The starting design was a 71-residue minibinder of three helices, with the first and third lying against its target, a UDP-N-acetylglucosamine 2-epimerase domain-containing protein from Helicobacter sp. MIT 05-5293. All structures and binding outcomes here were predicted, not measured.

Target sequence: MLLGGGSNKFCLVTLHRRENHEKIHELSAAIKELASRNPHTFFILPLHPNPNIRGVLQNTLKPLSNIILTESLNYIDLINVLKASHLVLTDSGGIQEEAPSFKVKVLVLRNFTERTAGLALGFSELVGNDKKHIVQRGHYFLNHPYILESQNPYGDGLASQRIYQHIKNFFRSNQ

Starting design: MEETMREADELLMEVAKALYDDDDEELEELVERYEELVEKAKREGANPENPVLIVLLMLIKRILKSRAERR

Predicted structure:
Amino acid sequence: MLLGGGSNKFCLVTLHRRENHEKIHELSAAIKELASRNPHTFFILPLHPNPNIRGVLQNTLKPLSNIILTESLNYIDLINVLKASHLVLTDSGGIQEEAPSFKVKVLVLRNFTERTAGLALGFSELVGNDKKHIVQRGHYFLNHPYILESQNPYGDGLASQRIYQHIKNFFRSNQ
Amino acid sequence: MEETMREADELLMEVAKALYDDDDEELEELVERYEELVEKAKREGANPENPVLIVLLMLIKRILKSRAERR
Repeated sequence: MLLGGGSNKFCLVTLHRRENHEKIHELSAAIKELASRNPHTFFILPLHPNPNIRGVLQNTLKPLSNIILTESLNYIDLINVLKASHLVLTDSGGIQEEAPSFKVKVLVLRNFTERTAGLALGFSELVGNDKKHIVQRGHYFLNHPYILESQNPYGDGLASQRIYQHIKNFFRSNQ
Repeated sequence: MEETMREADELLMEVAKALYDDDDEELEELVERYEELVEKAKREGANPENPVLIVLLMLIKRILKSRAERR
């Protein structure tokens, strides 16, 4: 059961690795199905600069009003989106390292990761690049509450928290 | 506060659609609505960590930057 009227969630989706570009059609279809099944979740997807990859993502995902296609995010915007996110789907090792500071679960779009500490502590889960598994696990975590309590195994997160504090101060000064 | 946050959700959907459609006239109107919404949210003591407000600010900043670069 959702917690009150403000039920919209955010899911960050990033695709950086060449191995996933070769499976872009299946991955695009997975994202489309996941978004269709979760209409109260906004999926934020920074588009890859490669025109062919961009085109597949745009064509497949255009009909869905809960998918926000953006240009590449700089670091500050990435941190803001991570803080806002309920779930992350990514093939990026950097995002696997940053998300634990915000207690956000990562579904890793690979069959392998060198970041094993996050797997062991439950911050991340390998889901590969198979549509059915991605949709099943993504839908589960978007509809079942979870709590991640461990400290970030890749650092104490103070740098990310300092950047976030600067963002909060910006809101206060931007009258 | 609940009304203001519903307006924020609606604005987010409209901004996302207008960005996808590259609808400059609609984006201009939405920036004005955002400014009014932020003023109202600040008066009501809205939580700056609210996810919808964070994402809206990110999107509006990118719209304004994009327009400045077109000059």

Binder residues L12, M13, A16, P51, V52, V55 and L59 covered a nonpolar patch on the target's strands, formed by F10, F42, I44 and I68. At its edges, binder Y20 rested against target K62, binder R62 paired with target D77, and binder E49, in a loop, formed a salt bridge with target K83 and a hydrogen bond to Y164.

The first candidate combined Y20->D and E49->Q. With these mutations in place, predicted binding was weaker than for the starting design. No reliable pose emerged, so the cause was uncertain: one mutation removed the ring beside target K62, the other the charge that had paired with target K83.

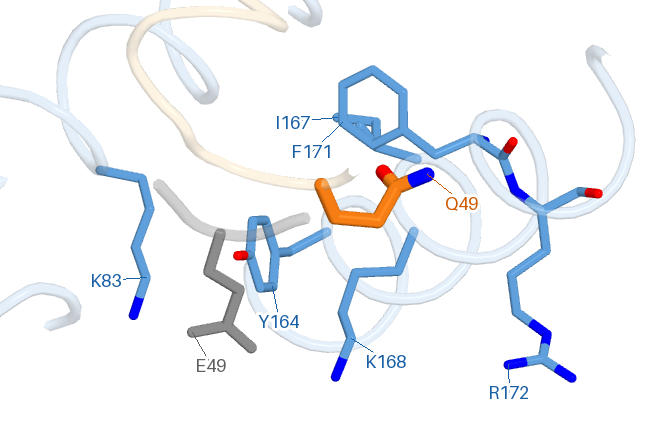
E49->Q laid onto the earlier pose near target K83 and Y164, with the old side chain gray, the new one orange and target residues blue. In every panel, a dashed line is a polar contact in that particular model; the discussion ignores those that don't recur across predictions.

The computed outcome for V52->P, compared with the starting design, was a loss. The valine had touched target F10 from the third helix, and the variant could not be placed with confidence. Proline restricts the backbone and lacks an amide hydrogen, so it may have distorted this helix.

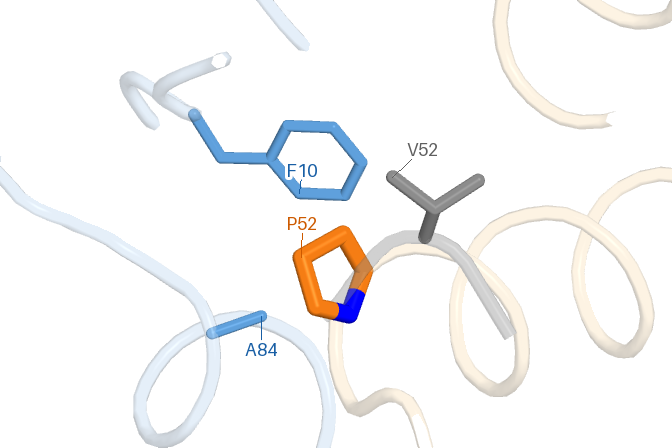
V52->P beside target F10 and A84.

For the candidate carrying A16->L and L57->N, the modelled result was a loss in binding, with no dependable pose. Binder A16 had lain against target I68, and binder L57 against target F170. Crowding from the larger leucine or poorer packing by the polar asparagine could have been responsible.

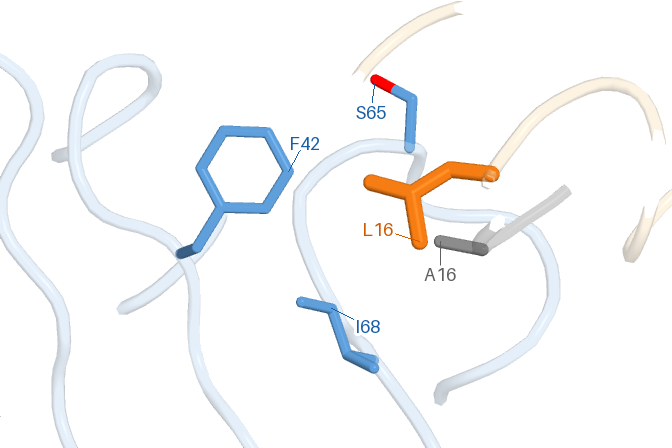
A16->L near target F42, S65 and I68.

The prediction for M13->R was improved binding. Methionine, on the first helix, had only rested on target F42. In a shifted pose, arginine kept that contact and added a hydrogen bond to the backbone of target P39. Its long aliphatic stem and polar tip plausibly suited the rim of a nonpolar patch. This became the best design so far.

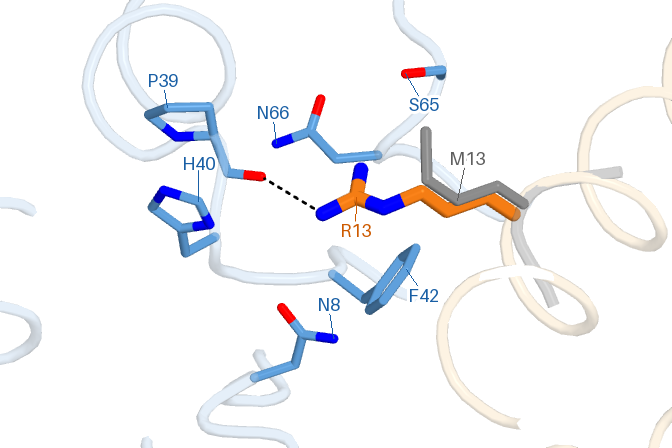
M13->R near target P39, F42 and S65.

Together, R13->Y and E49->D seemed to hurt predicted binding. The pose moved, and tyrosine lay against target S65, giving up arginine's contacts with P39 and F42. The shorter aspartate exchanged a salt bridge with target K83 for a hydrogen bond and packing with Y164. Either exchange might have been costly.

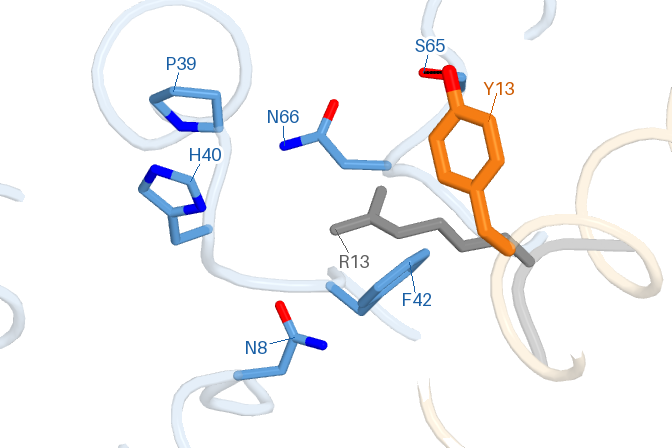
R13->Y among target P39, F42 and S65.

With Y20->E and M58->L in place, modelled binding was weaker than for the best design so far. Tyrosine had reached target Q58, K62 and L69, whereas glutamate touched only K62, forming no salt bridge. Leucine, on the third helix, stayed against target D77 but traded V81 for N80. Binder R62 also lost its bonds to target D77 and the S72 backbone. Neither mutation could be singled out.

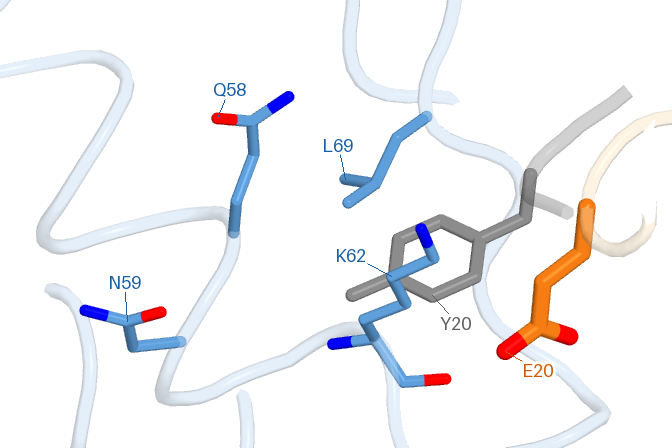
Y20->E near target Q58, K62 and L69.

The predicted outcome for Y20->K, against the best design so far, was a gain. Lysine, at the end of the first helix, let go of target Q58 but stayed against K62 and L69, adding hydrogen bonds to the target backbone at K62, L64 and I67. Its own backbone also bonded to target K62. Exposed carbonyl oxygens probably made a good site for its ammonium group. The mutation was carried forward with binder R13.

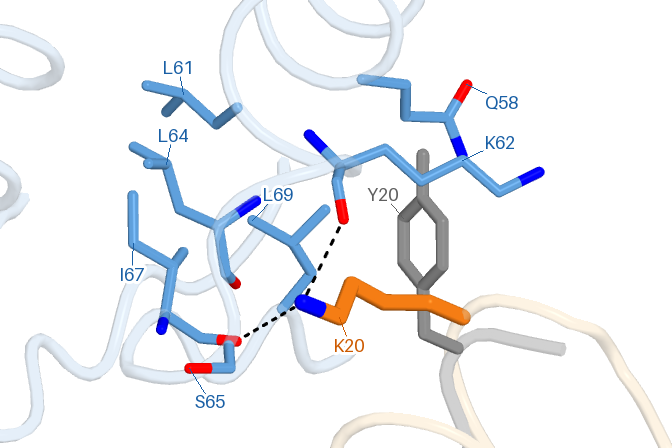
Y20->K among target K62, L64, I67 and L69.

V52->P was then examined in this background, and the result was a large loss in predicted binding. Valine had still been touching target F10, and again the proline variant had no trustworthy pose. The improved first helix apparently could not compensate for a disturbance in the third.

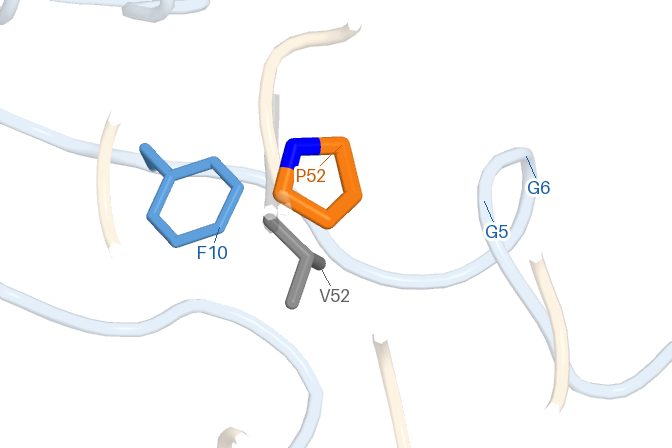
V52->P near target G5, G6 and F10.

For R13->Y with P51->D, the calculation gave severely impaired binding. Tyrosine kept the contacts with target P39 and F42 this time, though not the bond to S65. Binder P51 had sat against target F10 and A84, but aspartate found no lasting partner, as might be expected of a charge on a nonpolar surface. The pose shifted, and binder L12 and A16 left target I68. Each mutation's share remained unresolved.

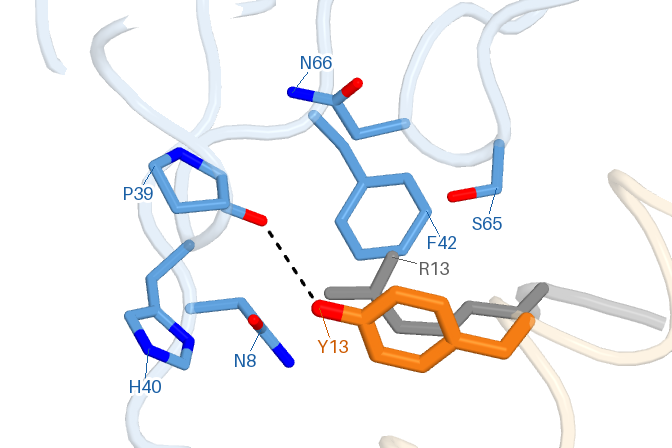
R13->Y beside target P39, F42 and S65.

M58->V seemed not to matter for predicted binding. Valine touched target D77 and V81 just as methionine had, suggesting that a short side chain sufficed. Elsewhere, gains such as a salt bridge from binder K61 to target D77 came with losses such as the bond from binder R13 to target P39. The candidate was set aside.

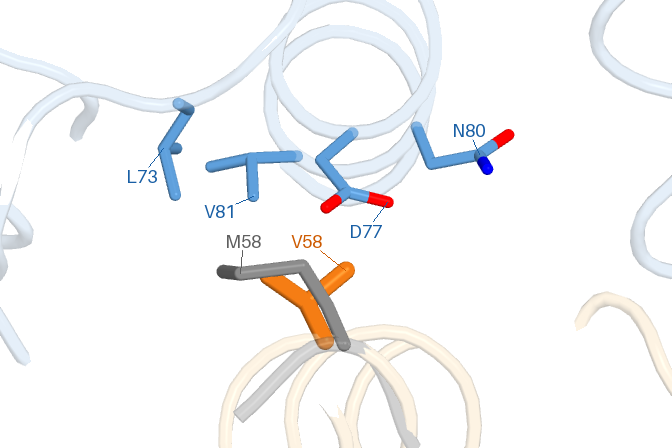
M58->V near target D77, N80 and V81.

With L12->N in place, computed binding was far weaker than for the best design so far. Leucine had reached from the first helix to target F10, F42 and I68. Asparagine retained only F42 of these, turning to hydrogen bonds with target N8 and the G5 backbone. The pose changed, and binder R13 lost its hold on target P39, F42 and S65. New polar contacts apparently could not replace the hydrophobic packing.

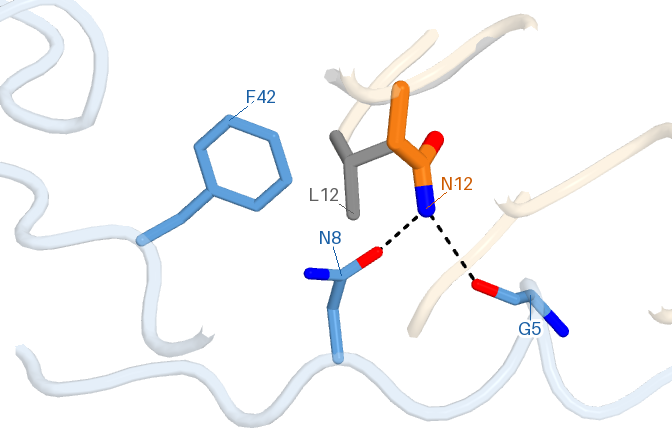
L12->N near target G5, N8 and F42, with the old binder laid onto the new pose.

The modelled outcome for E2->M was a wash. Glutamate, at the start of the first helix, had made no persistent contact, and methionine only grazed target L3. The position was probably too peripheral to matter, and the mutation was not kept.

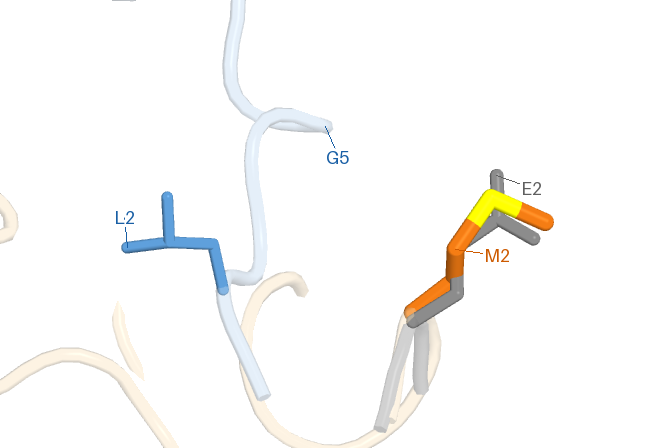
E2->M with target L2 and G5.

For the E49->W candidate, the predicted result was a loss relative to the best design so far. The loop glutamate had by then been lying against target Y164 and pairing with K168. Tryptophan spread over target K83, Y164 and I167 but could form no salt bridge, and binder R13 lost its bonds to target P39 and S65. Bulk seemed a poor substitute for a well-placed charge among these lysines.

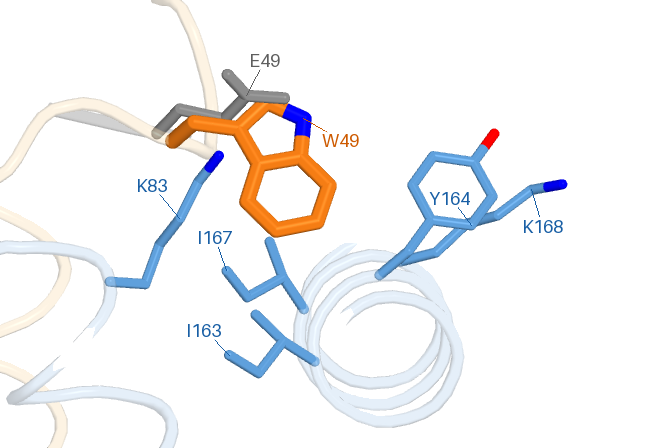
E49->W among target K83, Y164, I167 and K168.

The prediction for L59->Q was impaired binding. Leucine had covered target I68 from the third helix, while glutamine turned to the target backbone at E71 and S72. As the pose shifted, binder L12 also left target I68, and binder P51 left target F10. The new hydrogen bonds probably failed to repay the disrupted packing.

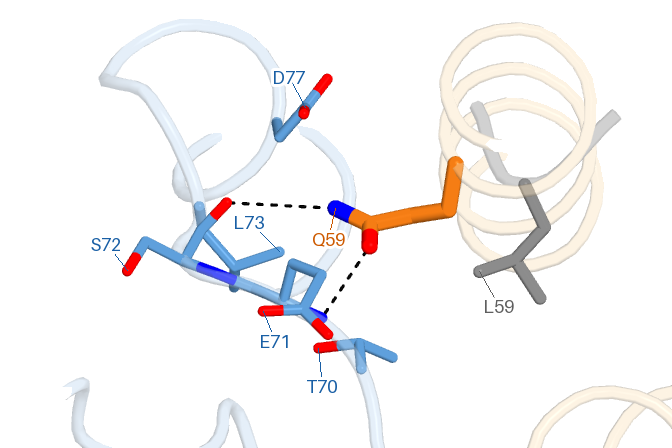
L59->Q near target E71 and S72, with the old binder laid onto the new pose.

The combination of L19->M, M58->V and K61->R seemed to help predicted binding. Methionine brushed target L69 and T70, where leucine had made no stable contact, and valine preserved the contacts with target D77 and V81. Lysine had only skimmed target F170, whereas arginine formed a salt bridge with D77. That bridge offered a plausible explanation, particularly as M58->V alone had been neutral, but its effect was not isolated. All three mutations were carried forward, although binder R13 lost its bonds to target P39 and S65.

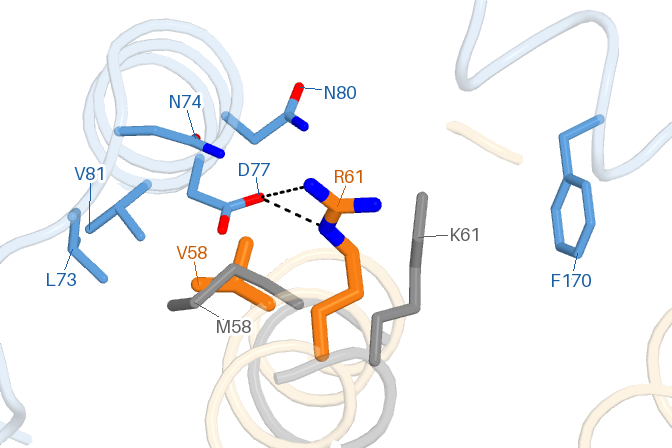
M58->V and K61->R near target D77, V81 and F170.

With E29->R and Y34->L in place, predicted binding was stronger than for the best design so far, and both were kept. These second-helix positions had no sustained contact with the target before or after, so their own contacts did not explain the gain. Binder D9 now touched target F42, and binder R13 recovered its bonds to target P39 and S65, perhaps through a small adjustment of the bundle.

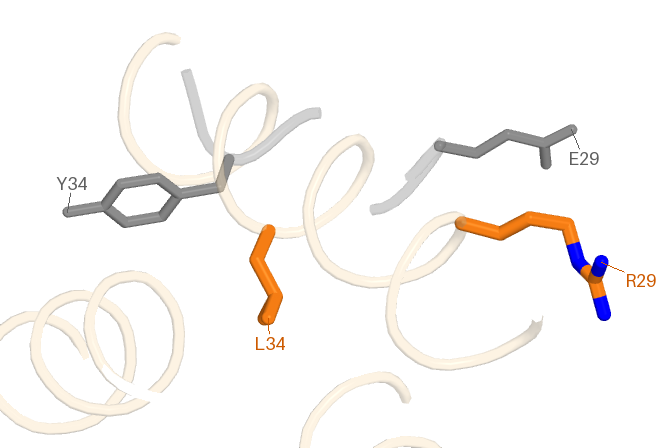
Y34->L and E29->R, with no target residue close enough to be drawn.

That candidate was the best overall, with a confidently modelled interface and far better predicted binding than the start. It carried M13->R, L19->M, Y20->K, E29->R, Y34->L, M58->V and K61->R.

Final design: MEETMREADELLREVAKAMKDDDDEELERLVERLEELVEKAKREGANPENPVLIVLLVLIRRILKSRAERR

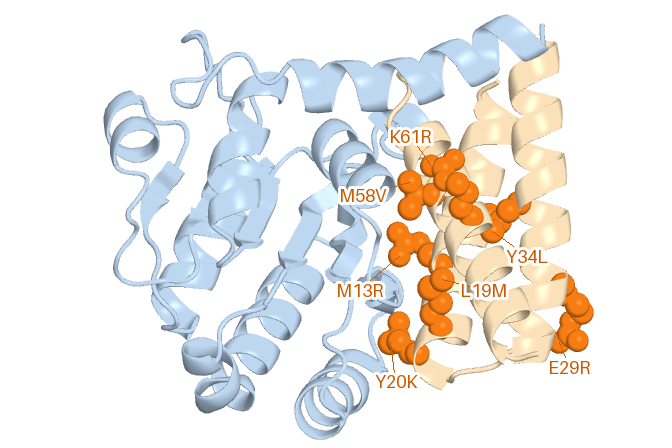
The whole final complex, with the target pale blue, the binder pale orange and side chains that differ from the start as orange spheres.

Against this target, the predictions favored a nonpolar center, with binder L12, A16, P51, V52, V55 and L59 covering target F10, F42, I44 and I68. Around it they favored long, positively charged side chains: binder R13 across target F42 to the P39 backbone, and binder K20 reaching the target backbone at L64 and I67. Binder R61 at target D77 and binder R62 at the target S72 backbone fitted that pattern, though neither was tested alone. Either methionine or valine served at binder position 58, and no candidate that replaced glutamate at 49 did as well. The clearest things to avoid in the binder were proline at 52, tryptophan at 49 and polar amides in place of the leucines at 12 and 59, even when those amides made new hydrogen bonds.